How does a small protein hold on to a surface that is part greasy, part polar and part charged? Covering nonpolar side chains is generally favorable, but any polar group buried alongside them loses its water and needs a new partner. That is the problem posed by this site on endoribonuclease YbeY from Chloroflexota, approached here with a 78-residue minibinder. Nothing is measured: the structures are computed, and the effect of each replacement is inferred from them.

Target sequence: MVTHPPSRLTLEHPPNTPSPPQEEGIMVTLQVKRNIRLLVEKSKLLQAAQLTLDMAELAQKAELGIVIGNDEFIRSLNKKYRQVDAPTDVLSFTAGEVDPDTSDLYLGDVVISLPRAQEQANTGGHLLVEELQLLVVHGSLHLLGYDHVEASEKNKMQAAQDKILGELGVRAIGKL

Starting binder sequence: MILLRYRHDGRYYFLLISREDLERFGLGPRPGRRPESLAESDESVRRRGVDPDEFFRFVEENYRRALFYNSDDEEEDR

The two are predicted to dock like this:
């Protein structure tokens, strides 16, 4: 037996354990309906969702999806799930499914109407990307169990939303 | 109805699928759960004993209008 430690290599970084290739955006997926031109950096939407997940400090790996669609798509969802036959800006669809063997938690999906987001950005005098980040954070907080029906819950959700948007650099503009 | 996010051949598809249709394939949520969305893939359904080609063919045949979120323009309802 002959063992030779590496010559004077820096030991500040332990060797990485090889991992299988990861699905990029491993905790967040972003899908844009084909006929929609999304003229914002998609990475900013992924960042908004990822930061929301990071700040929740979940005990297990979590995943969510973001879907950018049109008014007709979200209207059909709103009609089927909320019995409201009208478009809306964002819907959150909770899953909460855990695979006991993998421990991955699928939180659900955040579905956003791009036309509504554009209207709200225009009305509020801010950028579309800022509005989309706000809607992503808002929808992601709903997937995490935040609620704004009761006043105390609304205050907690607003505080979390403000903190996350502050980290994203989306300041007072995100107050709609 | 359940919003299904399905990954097939590297593409994501979104569809509203009935709980009954999912259960026919053994893909429904765990007993006692009422999720509003589920995520599956060719890989995940295969792990559950489902032939992904058979399942996706069923989806194409029965949910075509809502299925092709990433492939075709279907927002104009047919």

## Positions 33 and 37

How do arginine 33 to serine and serine 37 to alanine rate as a joint change to the binder? Beneficial, the prediction says, and both are carried forward.

In a binder loop, Arg33 hydrogen-bonds to the backbone of target Ala95 and Gly96, whereas Ser33 bonds to target Glu97. On the third strand, Ala37 gives up serine's hydrogen bonds to target Asp109 and the Phe93 backbone, but still touches Phe93 and pairs backbones with Thr94. A methyl group may suit this partly nonpolar spot, though neither replacement can be credited alone.

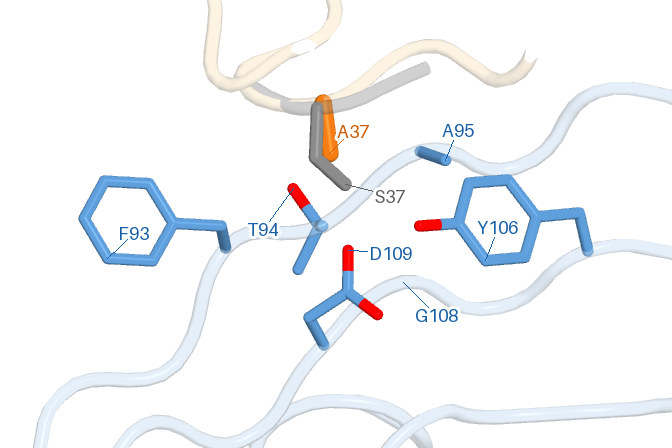
Serine 37 to alanine near target Phe93, Thr94 and Asp109, with the old side chain gray, the new one orange and target residues blue. Dashes in these pictures mark polar contacts in a single prediction; some don't hold up in repeat predictions, and the text doesn't count them.

## Position 3

What does leucine 3 to tyrosine do for target engagement? It probably strengthens it, according to the model, and Tyr3 joins the running best.

Leu3, on the first strand, rests against target Phe93. Tyrosine keeps that contact, extends to target Val111 and Asp109, and hydrogen-bonds to the aspartate. A ring tipped with a hydroxyl seems well matched to a greasy patch with an acid at its edge.

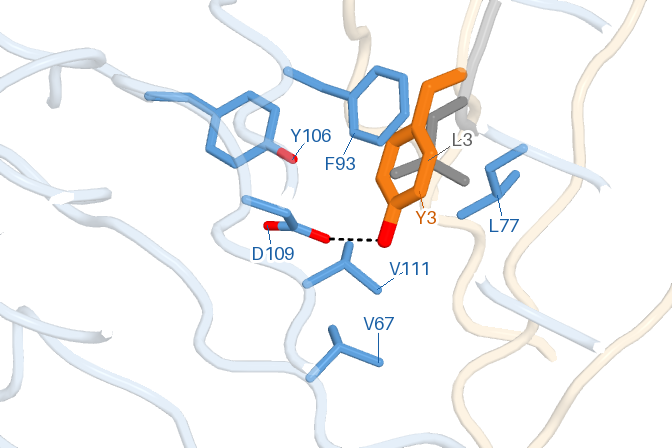
Leucine 3 to tyrosine, with target Phe93, Asp109 and Val111.

## Position 12

Which way does binding move with tyrosine 12 to glutamate? Downward, by prediction, so Tyr12 stays.

Both residues touch target Gln31 from the binder's second strand, but glutamate offers less flat surface and is costlier to take out of water, which may explain the loss. A new salt bridge between binder Arg7 and target Asp101 does not make up for it.

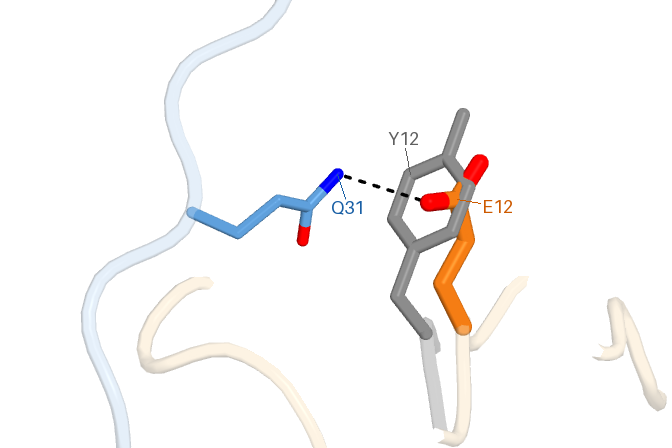
Tyrosine 12 to glutamate beside target Gln31.

## Position 5

Is the arginine 5 to glutamine variant a stronger binder than the running best? No, it is predicted to be far weaker, and Arg5 is kept.

From the first strand, Arg5 forms a salt bridge with target Glu63 and lies against Tyr106. Glutamine is shorter and uncharged, so it cannot make that bridge. The model no longer places the binder reliably, leaving no new contacts to interpret.

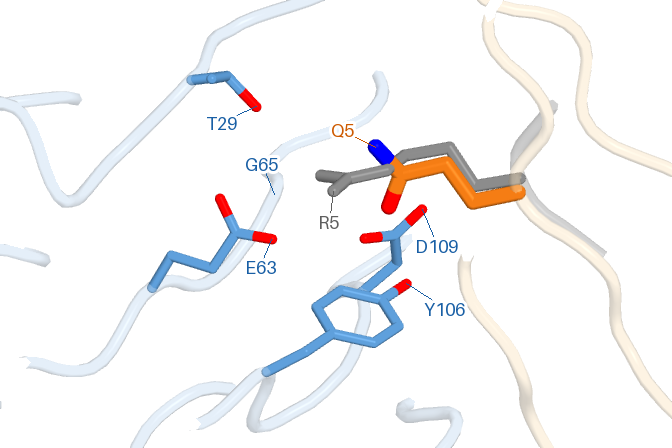
Arginine 5 to glutamine, laid onto the earlier design's pose, with target Glu63 and Tyr106.

## Positions 36 and 37

Should I expect glutamate 36 to glutamine, together with alanine 37 to threonine, to leave binding intact? No, expect a large change for the worse. Neither is kept.

Binder Glu36, just before the third strand, hydrogen-bonds to target Tyr81 and the Thr94 backbone and nestles against Phe93. Ala37 sits against target Phe93 and Ala95, and both binder residues pair backbones with Thr94. The variant has no dependable pose. Losing the charge, crowding the strand with a branched threonine, or both could be responsible.

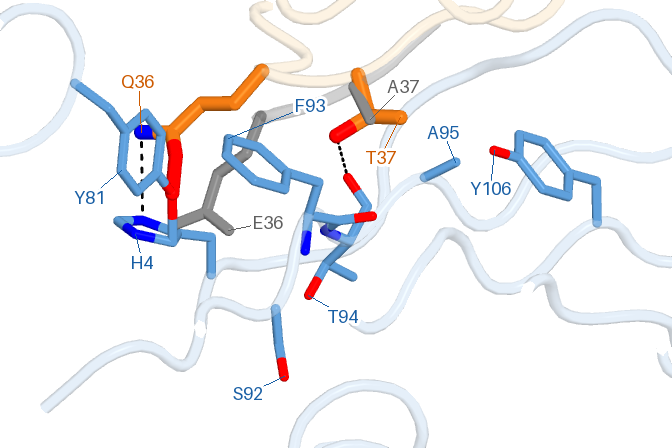
Glutamate 36 to glutamine and alanine 37 to threonine, with target Tyr81, Phe93, Thr94 and Ala95.

## Position 14

Suppose someone swaps phenylalanine 14 to leucine. Is that an upgrade for binding? No, it is a predicted downgrade, and Phe14 remains.

On the second strand, Phe14 spans target Gln31 and Val67, while leucine reaches only Val67. Both side chains are nonpolar, so the ring's greater breadth is probably what counts.

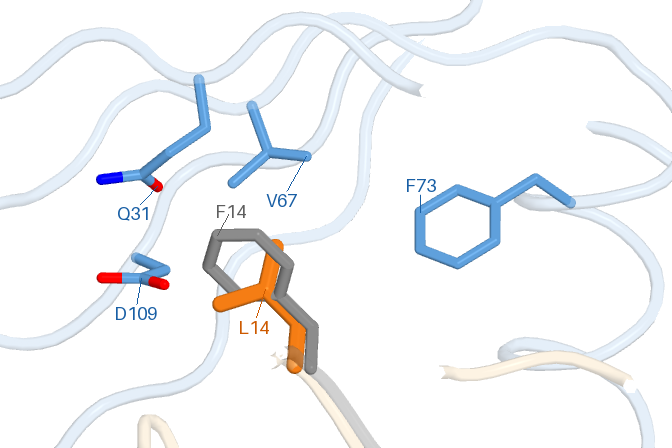
Phenylalanine 14 to leucine, with target Gln31 and Val67.

## Position 69

How does tyrosine 69 to glutamate rate? Most likely neutral for predicted binding, so the running best keeps its tyrosine.

This binder loop residue lies against target Arg34 and makes a backbone hydrogen bond with it. Glutamate retains the backbone bond and trades the packing for a salt bridge. Binder Arg11 also comes close to target Arg34, however, and repulsion between them may offset the gain.

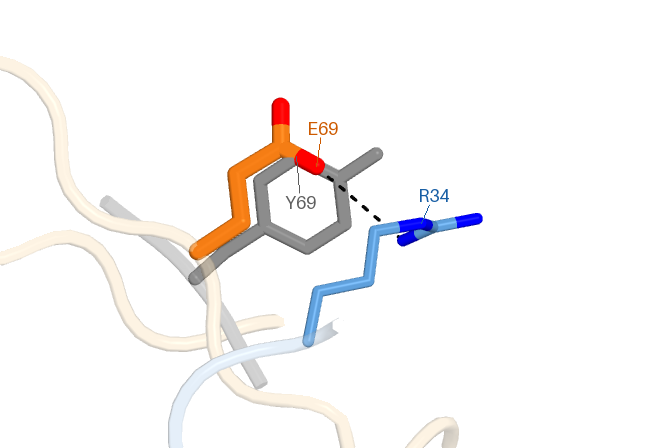
Tyrosine 69 to glutamate beside target Arg34.

## Position 36

What follows for target engagement from glutamate 36 to aspartate? Much weaker engagement is predicted, and the variant is dropped.

Aspartate has the same charge but is one carbon shorter, and no convincing complex emerges with it. The likely lesson is that charge alone is not enough: glutamate's length lets it lie along target Phe93 while bonding to Tyr81 and the Thr94 backbone.

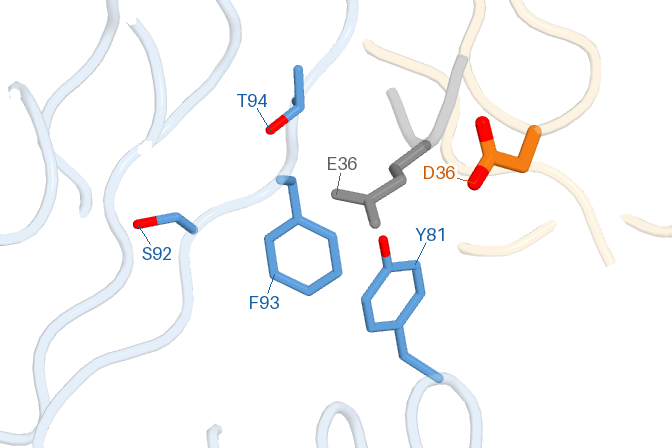
Glutamate 36 to aspartate, with target Tyr81, Phe93 and Thr94.

## Position 5 again

In which direction does arginine 5 to tryptophan send binding? Steeply downward in the model, so Arg5 stays.

Tryptophan could in principle stack on target Tyr106, but it has no charge for Glu63, and the binder's placement becomes uncertain. Since both a polar amide and a large ring fall short, this spot appears to want arginine's combination of reach, flexibility and positive charge.

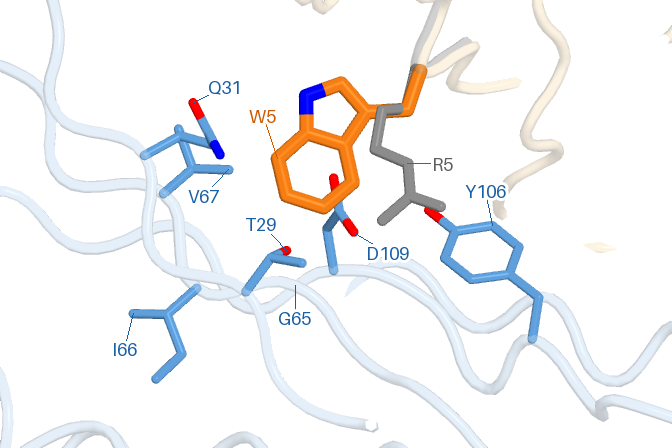
Arginine 5 to tryptophan, laid onto the earlier design's pose, with target Thr29, Val67 and Tyr106.

## Position 47

Does the arginine 47 to alanine variant bind more strongly than the running best? No, the two are predicted to be about equivalent, and the replacement is not adopted.

Arg47, in the binder's second helix, only grazes target Asp101, and alanine makes no lasting contact. Opposite charges that seldom meet apparently contribute little.

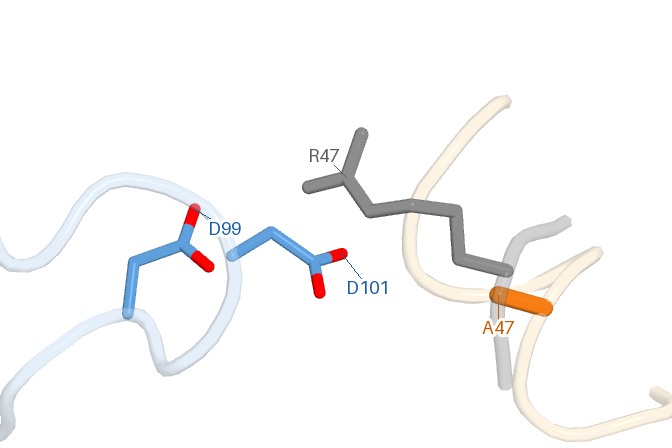
Arginine 47 to alanine, with target Asp99 and Asp101.

## Position 70

Will asparagine 70 to phenylalanine change binding or leave it intact? It is expected to leave it about as it is, and Asn70 stays.

In its loop, binder Asn70 touches target Gln31 and hydrogen-bonds to it. Phenylalanine loses that bond but spreads across target Gln31, Val32 and Lys33. The wider packing and the lost bond may roughly cancel.

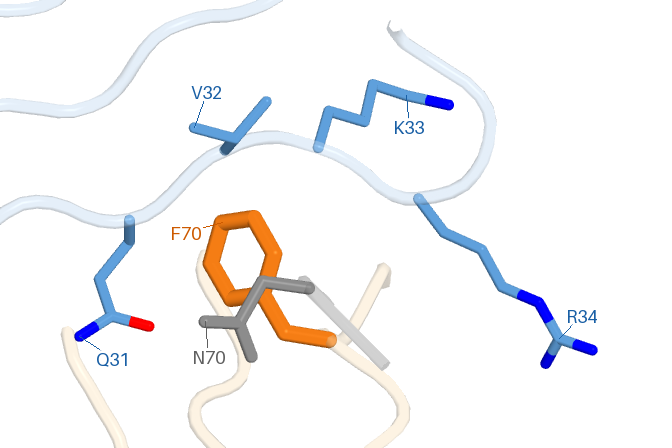
Asparagine 70 to phenylalanine, with target Gln31, Val32 and Lys33.

## Position 16

Would swapping leucine 16 to tyrosine be an upgrade? No, the model makes it a downgrade, and Leu16 is retained.

From the second strand, Leu16 meets Leu77 and Lys80 on a target helix. Tyrosine touches both and adds target Tyr81, so the contacts do not explain the decline. The larger, more polar side chain may simply fit less comfortably.

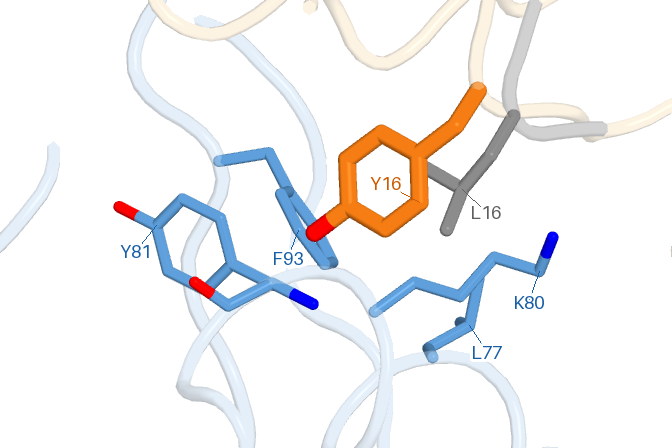
Leucine 16 to tyrosine, with target Leu77, Lys80 and Tyr81.

## Position 65

How does arginine 65 to leucine rate as a modification? Beneficial for predicted binding, and it enters the running best.

Neither side chain at this loop position keeps steady contact with the target, so the effect is presumably indirect. Elsewhere, binder Leu67 gains a backbone hydrogen bond with target Arg34, binder Phe68 settles on target Gln31, and binder Arg7 bridges to target Asp101. That bridge also appears in the weaker Glu12 variant, so a resettling of the loop is the more plausible cause.

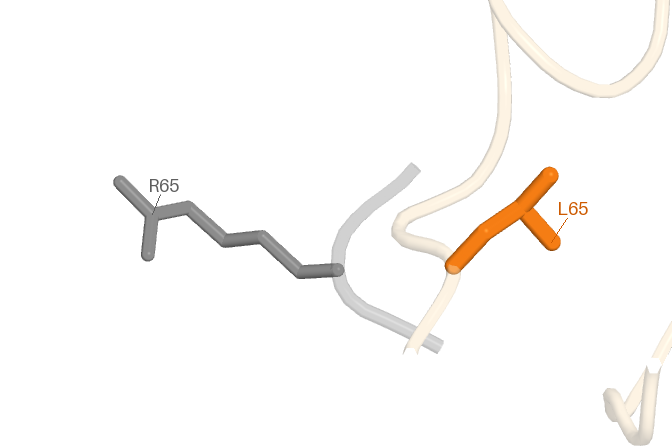
Arginine 65 to leucine, with the old binder laid onto the new pose and no target residue near enough to draw.

## Position 41

What is the consequence of serine 41 to alanine for engagement? It is predicted to be far weaker, so Ser41 stays.

On the third strand, Ser41 hydrogen-bonds to target Asp101. Alanine lacks the hydroxyl, and the model finds no trustworthy pose. One bond hardly accounts for so large an effect, so the serine may also help shape the binder locally.

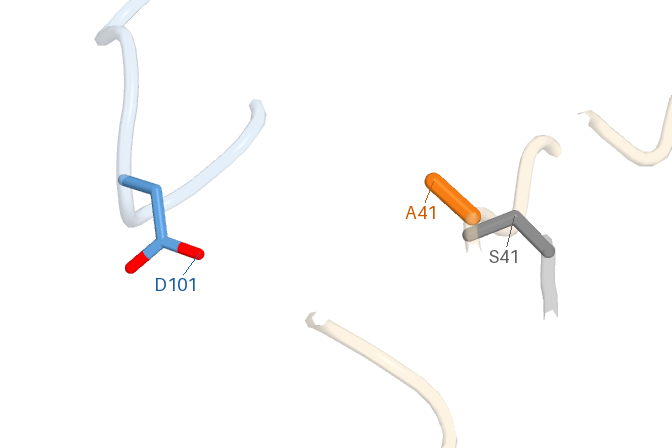
Serine 41 to alanine beside target Asp101.

## Position 3 again

Does binding rise or fall with tyrosine 3 to glutamine? It falls sharply in the prediction, and Tyr3 is kept.

Glutamine could still donate a hydrogen bond to target Asp109, but it lacks the ring that covers Phe93 and Val111, and the binder loses its well-defined placement. The earlier leucine supports a complex without that bond. Nonpolar bulk therefore seems the first requirement, with the hydroxyl a bonus.

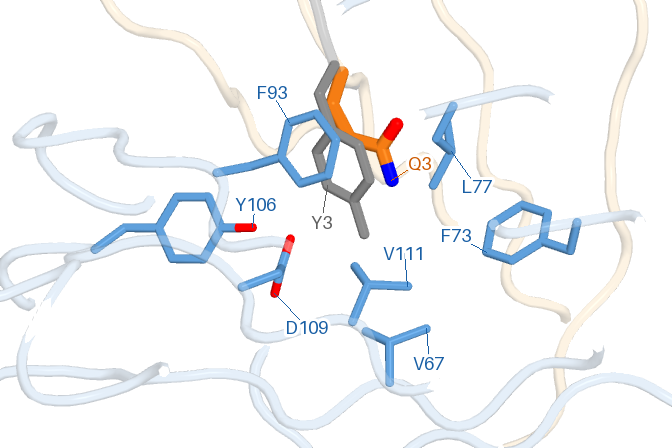
Tyrosine 3 to glutamine, with target Phe93, Asp109 and Val111.

## Position 30

Is the arginine 30 to histidine variant stronger than the running best? No, it is modelled as weaker and is set aside.

Arg30, in a binder loop, just brushes target Glu97. With histidine, the backbone hydrogen-bonds to Glu97, and binder Ala66 comes to rest on target Phe73. These gains do not explain the decline, though losing a positive charge near an acidic stretch of the target might.

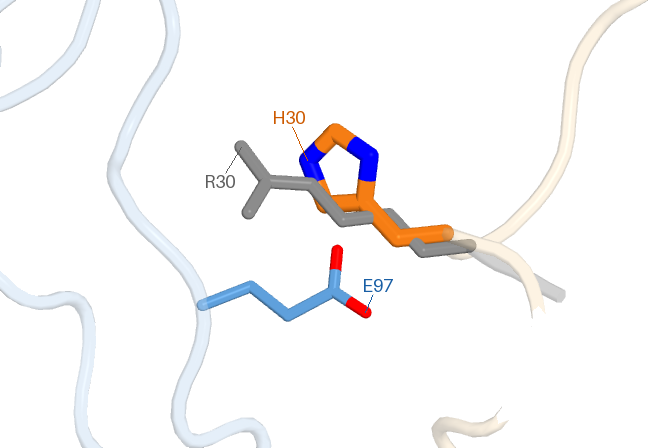
Arginine 30 to histidine beside target Glu97.

## Position 66

Should I expect alanine 66 to glutamate to alter binding? Yes, for the better according to the model, and it is carried forward.

Binder Ala66, in a loop, scarcely reaches target Lys33. Glutamate forms a salt bridge with that lysine and packs against both it and target Phe73. It probably suits the spot because its carbon stem supplies packing while its tip meets an opposite charge.

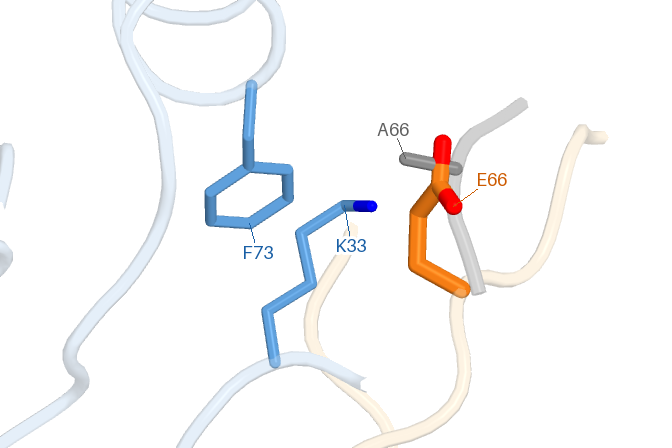
Alanine 66 to glutamate, with target Lys33 and Phe73.

## What the target wants

The Glu66 variant is the best overall, with a confidently modelled interface and predicted binding far better than at the start. It also carries Tyr3, Ser33, Ala37 and Leu65.

Final binder sequence: MIYLRYRHDGRYYFLLISREDLERFGLGPRPGSRPEALAESDESVRRRGVDPDEFFRFVEENYRLELFYNSDDEEEDR

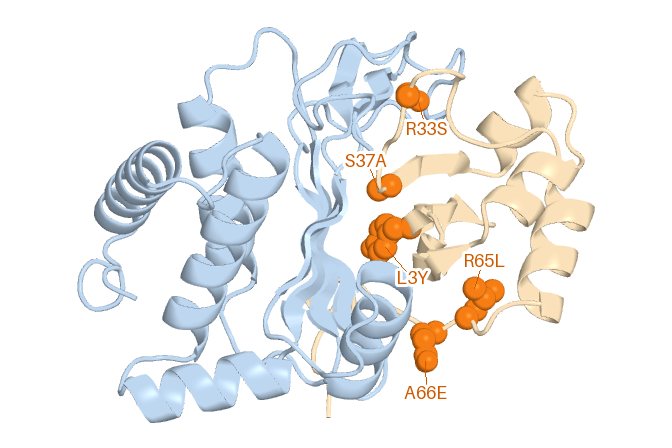
The final complex, with the target pale blue, the binder pale orange and side chains that differ from the start as orange spheres.

So what do the predictions favor? Around target Phe93, they favor tyrosine at binder position 3 to cover Val111 and bond to Asp109, and a full-length glutamate at 36 to reach Tyr81 and Thr94. Alanine fits at 37, where the backbone also pairs with Thr94. Binder position 5 wants arginine for target Glu63 and Tyr106. The binder's second strand does best with rings at 12 and 14, over target Gln31 and Val67, and leucine at 16 against the target helix.

In the binder's loop from 65 to 69, the predictions favor leucine at 65 and glutamate at 66, facing target Lys33. There, binder Phe68 covers a patch that includes target Val67 and Phe73, while the backbones of binder Leu67 and Tyr69 bond to target Arg34 and Val32. Binder positions 47, 69 and 70 tolerate the replacements tried.

The predictions argue against shortening binder Glu36, removing the charge at 5, giving up the rings at 3, 12 or 14, or putting tyrosine at 16. They also favor keeping binder Ser41 and Arg30, although neither has a steady contact in the final interface. Extra contacts alone are no assurance of better predicted binding, so each side chain should match the length, shape and charge of the spot it faces.